Engineer: The target is a DUF2007 domain-containing protein from Rikenellaceae, possibly just one domain of it.

Target sequence: MKVVQKFDNAISANICKGVLEENGVPAFVLGENLVWSTGAVNTDLVSIEVVVDDSLYDEAMRILGSEPSGQEIRQN

Starting binder sequence: SPEVEAMATLEGIKELIEELEEVLESGASPEERKAKAEMGGMVALVTWKQRMVSKSSLKRLYNRMKNYPQNLEEALEAAIDFHRDVLAEN

Predicted structure:
């Protein structure tokens, strides 16, 4: 799976997921999981990620309209 | 969320629009504006899943809320516009 966009809130992430799914691309919101609660992980615990299957990444980026600016969604 | 699902009716959406407009116009605290924008976004997702609105409405909401919470006024306006689309289509 590949990250199509990162968010600092669940609402924007789920709206992103909704846009992808409306266009036939299954998407998943990651980062609300407590797996990072062990204390040693110092990145992305407050970063919520929308992910898609690797084979659908290019289609997802086309749907979201951020393809021309590169992969800025993965900036952290 | 039971609260969000309860609001995702035509009557609940009318009330939600009034609440969103009130926090936008009244100088509500940033915390109140943030909480209401979140409710607006969550209800929007439910109304879209219930097929109450077009996919273009959800895409517009996505584009206008991607700077949330940095621009609460834009997020509130985007949520209002989305829910007005829901009422117009039903």
């Amino acid at each position: 799976m590949k990250v199509v966009q990162k968010f600092d809130n669940a609402i924007s992430a789920n709206i992103c997921k909704g846009v992808l799914e409306e266009n036939g691309v299954p998407a998943f919101v990651l980062g609300e999981n407590l797996v990072w609660s062990t204390g040693a992980v110092n990145t992305d615990l407050v970063s919520i990620e929308v992910v898609v299957d690797d084979s659908l990444y290019d289609e997802a980026m086309r749907i979201l309209g951020s393809e021309p600016s590169g992969q800025e969604i993965r900036q952290n | 969320s039971p609260e969000v699902e309860a609001m995702a009716t035509l009557e609940g959406i009318k009330e939600l629009i009034e609440e969103l407009e009130e926090v936008l116009e009244s100088g509500a605290s940033p915390e109140e504006r943030k909480a209401k924008a979140e409710m607006g976004g969550m209800v929007a997702l439910v109304t879209w899943k219930q097929r109450m609105v077009s996919k273009s409405s959800l895409k517009r909401l996505y584009n206008r809320m991607k700077n949330y919470p940095q621009n609460l006024e834009e997020a509130l306006e985007a949520a209002i516009d989305f829910h007005r689309d829901v009422l117009a289509e039903n």

Analyst: All the structures and binding outcomes here are computer predictions, not measurements.

Engineer: Would mutating the binder's leucine 10 to proline tighten or loosen its grip on the target?

Analyst: Neither, the prediction suggests. Position 10, in helix 2, has no steady target contact with either residue. Proline usually disrupts helices, but any cost goes unseen here. The starting design stays the running best.

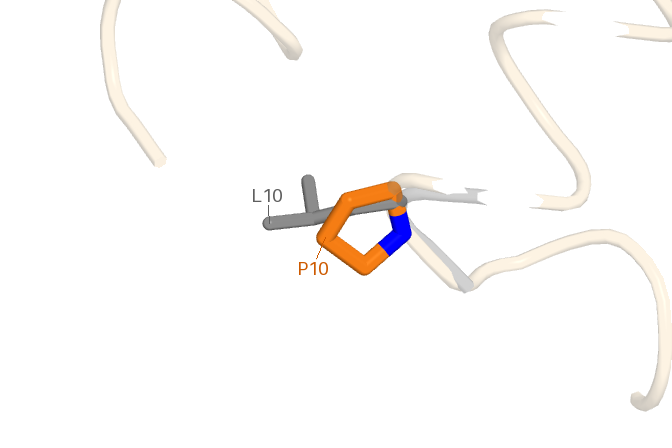
Leucine 10 to proline, with the old side chain gray, the new one orange, and no target residues, otherwise blue, near enough to draw. These views use one predicted model apiece and draw its polar contacts as dashes; the text goes by what most predictions agree on, which may be fewer bonds.

Engineer: Does mutating leucine 45 to phenylalanine, with leucine 61 to lysine, strengthen the binder's hold?

Analyst: No, predicted binding gets far weaker, and no reliable bound structure emerges. Leu45, in helix 3, lies against the target's Asn14 and Ile15, and Leu61, in helix 4, also meets Ile15. Added bulk or added charge could spoil that nonpolar fit, but this design can't separate them.

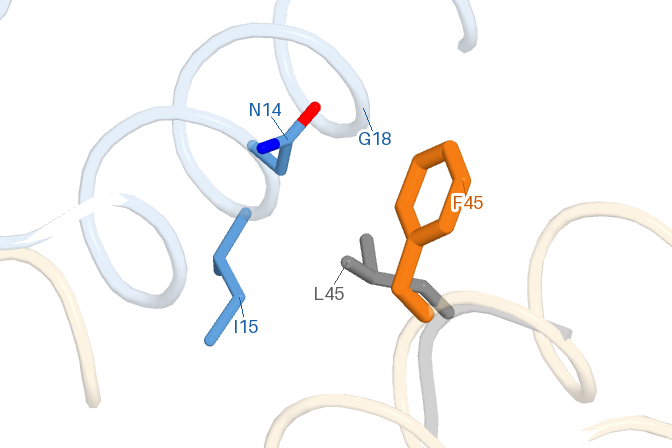
Leucine 45 to phenylalanine, overlaid on the earlier pose near the target's Asn14, Ile15 and Gly18.

Engineer: If the binder carried tryptophan 48 to tyrosine and tyrosine 68 to asparagine, would binding get stronger?

Analyst: No, it is predicted to weaken sharply, leaving the binder's placement uncertain. Trp48, in helix 3, covers the target's Gly18, Glu21 and Glu22 and hydrogen-bonds to Glu22. Tyr68, in a loop, rests against the target's Asn9, with a backbone hydrogen bond to it. Both replacements are smaller, and either could be responsible.

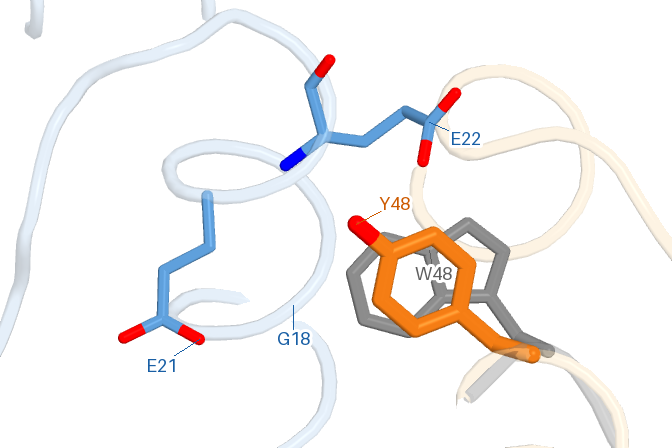
Tryptophan 48 to tyrosine, overlaid on the earlier pose near the target's Gly18, Glu21 and Glu22.

Engineer: How would binding shift if the binder took on isoleucine 13 to arginine?

Analyst: It is predicted to strengthen, making this the running best. Neither residue at this helix 2 position steadily touches the target, and the binder's Met65 even loses its packing against the target's Ile15. The contacts don't explain the gain.

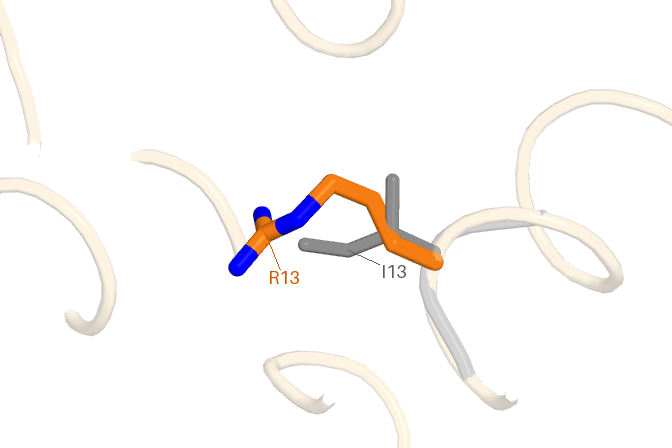
Isoleucine 13 to arginine, with no target residue close enough to draw.

Engineer: With Arg13 carried forward, would methionine 42 to isoleucine tighten or loosen the grip?

Analyst: Probably neither, as modelled. Both side chains reach from helix 3 to the target's Ile11, which suggests that either hydrophobic shape serves this contact. The running best keeps Met42.

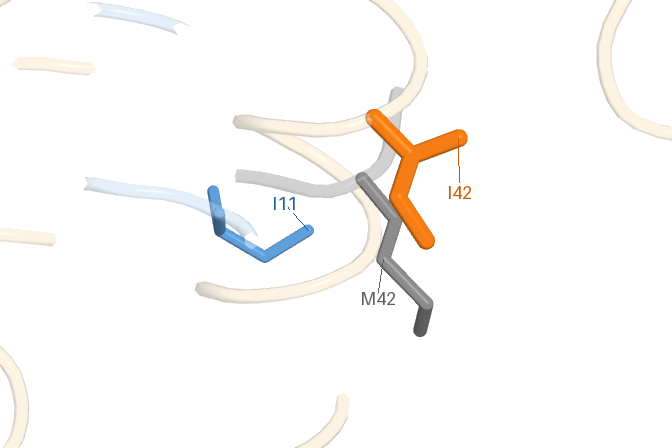
Methionine 42 to isoleucine, beside the target's Ile11.

Engineer: Does leucine 58 to arginine strengthen the hold on the target?

Analyst: No, computed binding gets much weaker. Leu58, in helix 4, sits against the target's Gly18 and Val19. Arginine gives up both for contact and a salt bridge with the target's Glu22. Nearby, the binder's Trp48 stops packing against Glu22 and picks up Ile15 and Val19, while its Tyr62 gains Ile15. Glycine has no side chain, so it leaves a shallow hollow that leucine can cover. An exposed charge pair seems a poor trade for that fit.

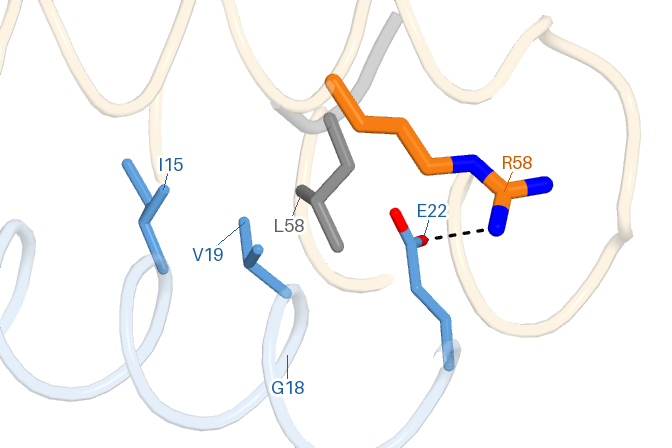
Leucine 58 to arginine, with the target's Ile15, Gly18, Val19 and Glu22.

Engineer: If the binder carried leucine 61 to arginine, would it bind more strongly?

Analyst: No, the prediction is far weaker binding, with no dependable docking. Leu61 presses against the target's Ile15, whose hydrocarbon side chain offers a charge nothing to pair with. Burying a charge there is probably costly, which would also fit the earlier design containing Lys61.

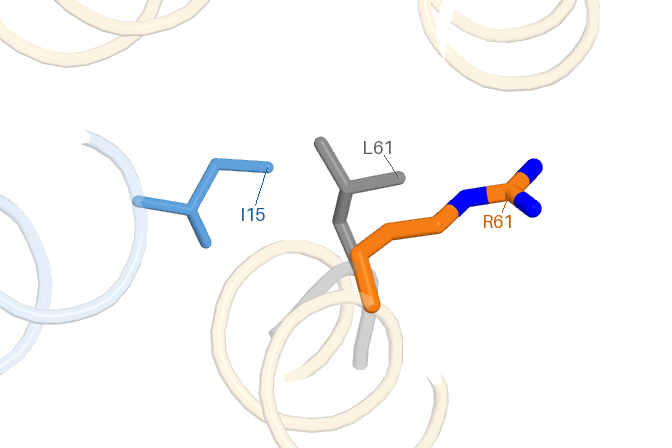
Leucine 61 to arginine, beside the target's Ile15.

Engineer: How would binding shift with glutamate 38 to arginine?

Analyst: It would likely weaken, by the prediction. In the running best, Glu38 in helix 3 only grazes the target's Ile11, while arginine makes fuller contact with it. That doesn't account for the loss, and it shows that more contact needn't mean better predicted binding.

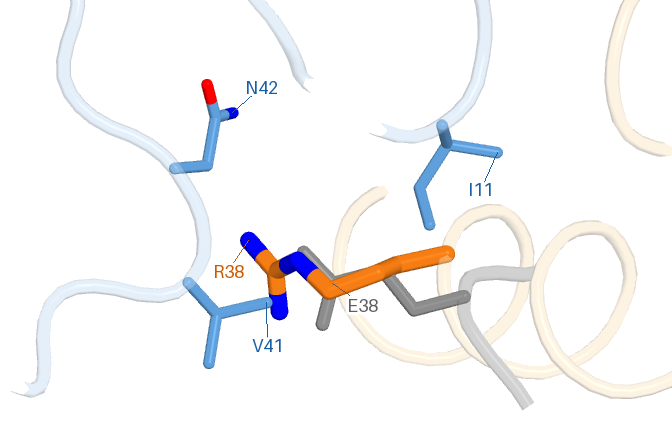
Glutamate 38 to arginine, with the target's Ile11, Val41 and Asn42.

Engineer: Would leucine 45 to serine tighten or loosen the grip?

Analyst: Loosen it greatly, according to the prediction, and the complex no longer has a clear arrangement. Serine is small and polar, so it presumably can't fill leucine's space against the target's Asn14 and Ile15. As the only mutation, it shows that Leu45 matters in its own right.

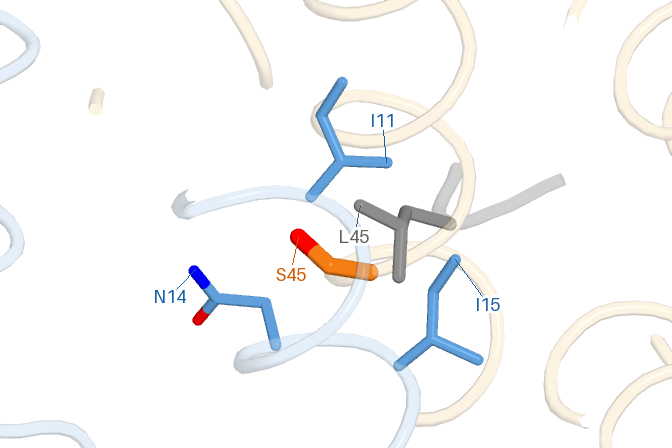
Leucine 45 to serine, with the target's Ile11, Asn14 and Ile15.

Engineer: Does methionine 65 to glutamine strengthen the hold?

Analyst: No, modelled binding gets weaker. Met65, in helix 4, makes a backbone hydrogen bond to the target's Ser12. Gln65 loses it and merely brushes Ser12 and Ile15, although the binder's Tyr62 gains contact with Ile15. Glutamine has the same backbone, so the effect is probably indirect: its polar tip may sit poorly near Ile15 and shift the helix.

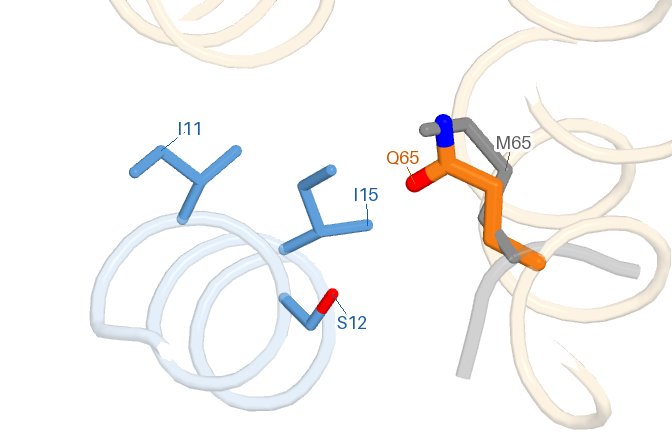
Methionine 65 to glutamine, with the target's Ile11, Ser12 and Ile15.

Engineer: If the binder carried methionine 42 to leucine and leucine 58 to isoleucine, would binding get stronger?

Analyst: No, it is expected to weaken greatly, with no convincing bound structure. Met42 meets the target's Ile11, and Leu58 its Gly18 and Val19. Both swaps stay hydrophobic, so shape may be the issue. Position 42 has tolerated isoleucine, which makes position 58 the likelier suspect, but neither mutation is isolated.

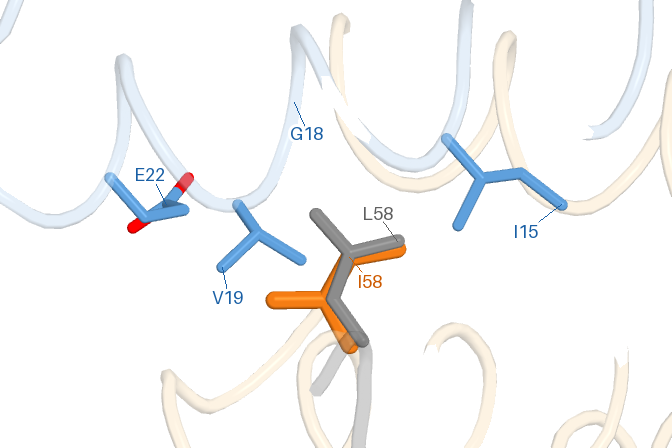
Leucine 58 to isoleucine, with the target's Ile15, Gly18, Val19 and Glu22.

Engineer: How would binding shift with leucine 45 to isoleucine plus tyrosine 62 to valine?

Analyst: It is predicted to fall steeply, and the binder finds no settled position. Tyr62, in helix 4, hydrogen-bonds to the target's Gln5 and nestles against Gln5, Cys16, Val19 and Leu64. Valine has neither that reach nor the hydroxyl. Isoleucine also reshapes the side chain facing the target's Asn14 and Ile15, so both mutations may contribute.

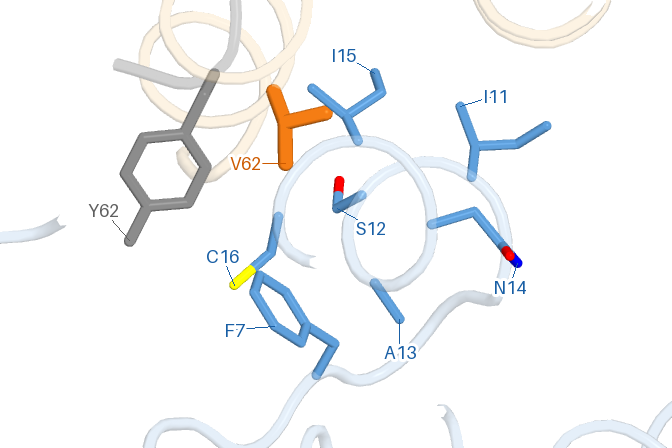
Tyrosine 62 to valine, overlaid on the earlier pose near target residues including Phe7, Ser12, Ile15 and Cys16.

Engineer: Would leucine 45 to phenylalanine, paired with asparagine 63 to methionine, tighten or loosen the grip?

Analyst: Loosen it severely in the prediction, with the binding geometry unresolved. Asn63, in helix 4, only skims the target's Leu64, Ser66, Glu67 and Pro68. Both designs containing Phe45 fare badly, hinting that its ring fits poorly against the target's Asn14 and Ile15, though each has a second mutation.

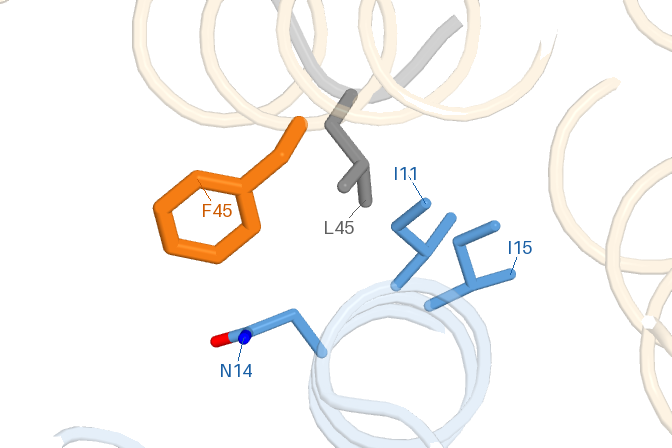
Leucine 45 to phenylalanine, with the target's Ile11, Asn14 and Ile15.

Engineer: Does tyrosine 62 to leucine, with methionine 65 to alanine, strengthen the hold?

Analyst: No, predicted binding gets far weaker, without a trustworthy pose. Leucine can't make Tyr62's hydrogen bond to the target's Gln5 or match its broad ring. Alanine removes most of Met65, the residue whose backbone bonds to the target's Ser12. Together they plausibly hollow out this face of helix 4, though their separate shares are unknown.

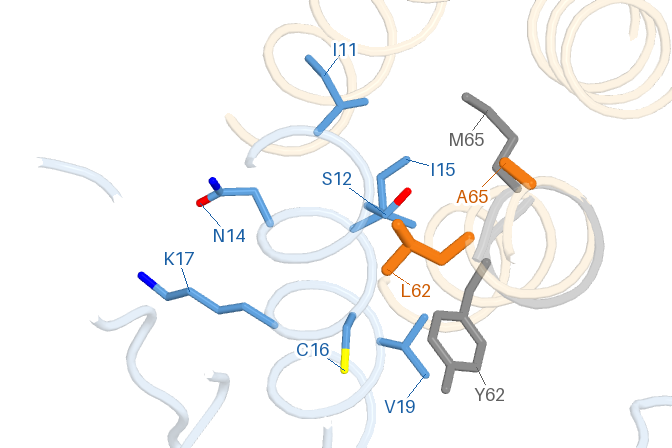
Tyrosine 62 to leucine and methionine 65 to alanine, overlaid on the earlier pose near target residues including Ser12, Ile15, Cys16 and Val19.

Engineer: If the binder carried tryptophan 48 to isoleucine, would binding get stronger?

Analyst: Yes, it is predicted to get stronger, and this becomes the running best. Trp48 lies against the target's Gly18 and Glu22 and hydrogen-bonds to Glu22, whereas Ile48 just grazes Gly18. The binder's Met42 also loses the target's Ile11, but its Leu58 gains Glu22 and its Met65 regains Ile15. Removing the bulky ring may let helix 4 settle better. Evidently that hydrogen bond is dispensable, so the earlier loss with Tyr48 and Asn68 probably has another cause.

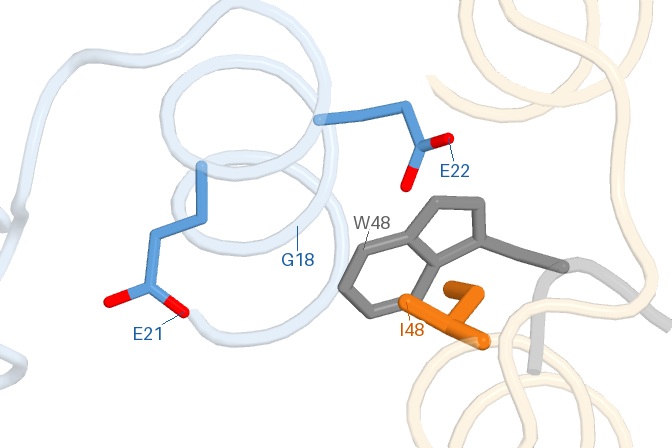
Tryptophan 48 to isoleucine, with the target's Gly18, Glu21 and Glu22.

Engineer: With Arg13 and Ile48 in place, how would binding shift with leucine 45 to threonine?

Analyst: It is predicted to weaken drastically, again with no clear docking. Threonine is shorter than leucine, partly polar and branched near the backbone, all plausible handicaps against the target's Asn14 and Ile15. Taken with the other replacements, it suggests a site that needs leucine's particular size and shape.

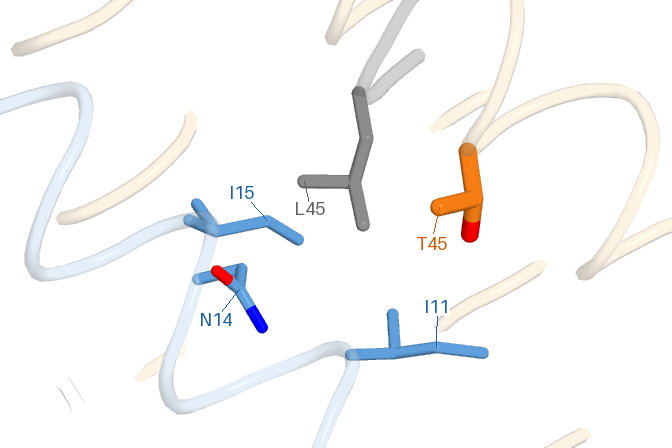
Leucine 45 to threonine, overlaid on the earlier pose near the target's Ile11, Asn14 and Ile15.

Engineer: Would glutamate 19 to arginine, with alanine 79 to leucine, tighten or loosen the grip?

Analyst: Tighten it, the prediction says, so both join the running best. Binder positions 19, in helix 2, and 79, in helix 5, have no steady target contact before or after. Altered charge or internal packing might help, but the contacts offer no explanation, and neither mutation can take the credit alone.

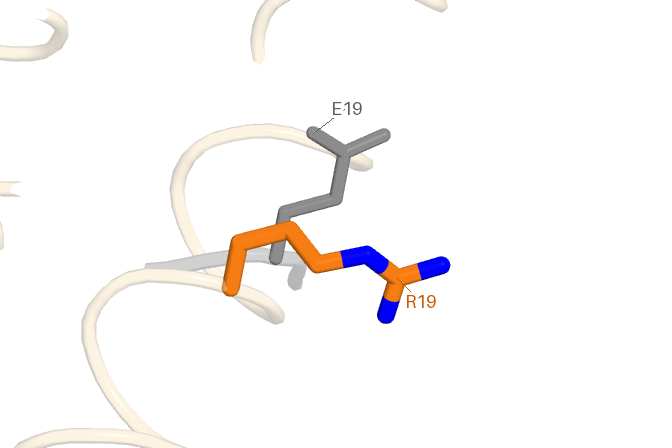
Glutamate 19 to arginine, with no target residue close enough to draw.

Engineer: Does alanine 44 to valine strengthen the hold?

Analyst: No, computed binding stays roughly where it was. Ala44, in helix 3, has no steady target contact, while valine lightly touches the target's Ile15. The binder's Val53 gains the target's Glu22, but its Leu45 loses Ile15, its Leu58 loses Glu22 and its Lys59 loses Val19. The contacts seem reshuffled without benefit, and Ala44 stays.

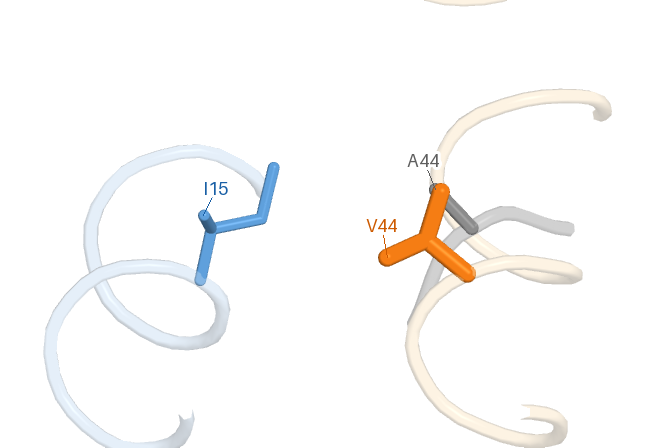
Alanine 44 to valine, beside the target's Ile15.

Engineer: If the binder carried leucine 58 to tyrosine and proline 69 to glutamate, would binding get stronger?

Analyst: No, it is predicted to weaken substantially. Leu58 fits against the target's Gly18, Val19 and Glu22, whereas tyrosine makes only glancing contact with these and Ile15. Pro69, in a loop, brushes the target's Asp8 and Asn9, while glutamate presses against Asp8, bringing negative charges together. Poor fit and repulsion could both contribute.

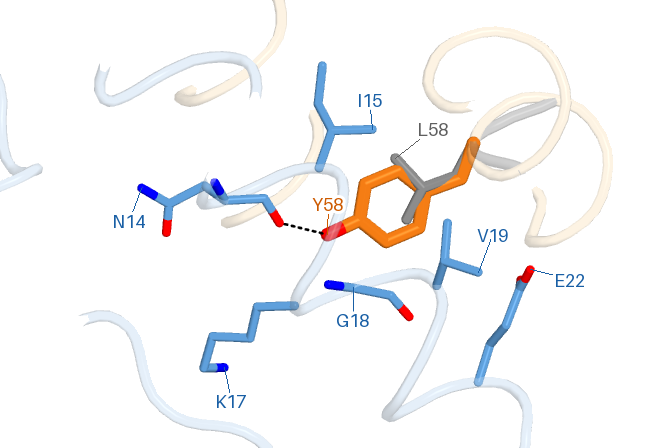
Leucine 58 to tyrosine, with target residues including Ile15, Gly18, Val19 and Glu22.

Engineer: Which design is best overall?

Analyst: The one combining isoleucine 13 to arginine, glutamate 19 to arginine, tryptophan 48 to isoleucine and alanine 79 to leucine. It is predicted to bind far better than the start, with a confidently modelled interface.

Its sequence: SPEVEAMATLEGRKELIERLEEVLESGASPEERKAKAEMGGMVALVTIKQRMVSKSSLKRLYNRMKNYPQNLEEALEALIDFHRDVLAEN

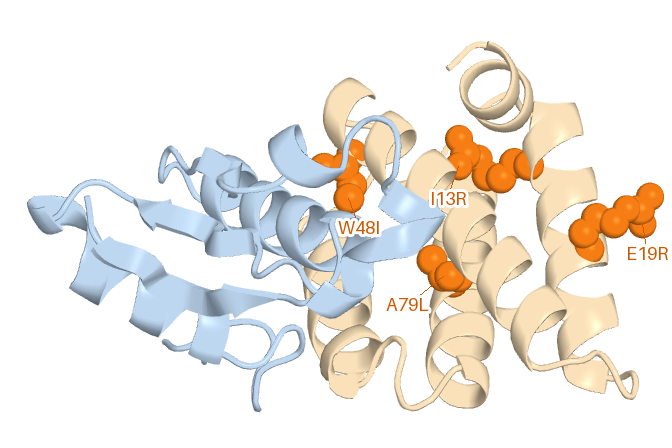
The whole final complex, with the target pale blue, the binder pale orange and the side chains that differ from the start as orange spheres.

Engineer: What does this target want from a binder?

Analyst: The predictions favor closely fitting hydrophobic side chains along the target helix that includes Ile11, Ile15, Gly18 and Val19. The clearest preferences are the binder's Leu45 against Asn14 and Ile15, its Leu61 against Ile15, and its Leu58 over Gly18, Val19 and Glu22. Met65 is preferred to glutamine beside Ile15. Tyr62 supplies a broad ring and a hydrogen bond to the target's Gln5, though it is only ever replaced alongside another mutation.

Around that core, the binder's Glu38 meets the target's Ile11, its Lys55 meets Glu22 and its Tyr68 meets Asn9. Its Ser56, Lys59 and Arg60 lie against Pro68, and Lys59 hydrogen-bonds to the backbone of the target's Ile63, Leu64 and Ser66. Position 48 does better with isoleucine than tryptophan, and changes away from the interface can help too.

The predictions argue against small polar residues at binder position 45, arginine at 38, 58 or 61 and, less certainly, aromatic rings at 45 or 58 or a negative charge near the target's Asp8. They favor preserving the leucines' nonpolar fit, even over gaining a salt bridge.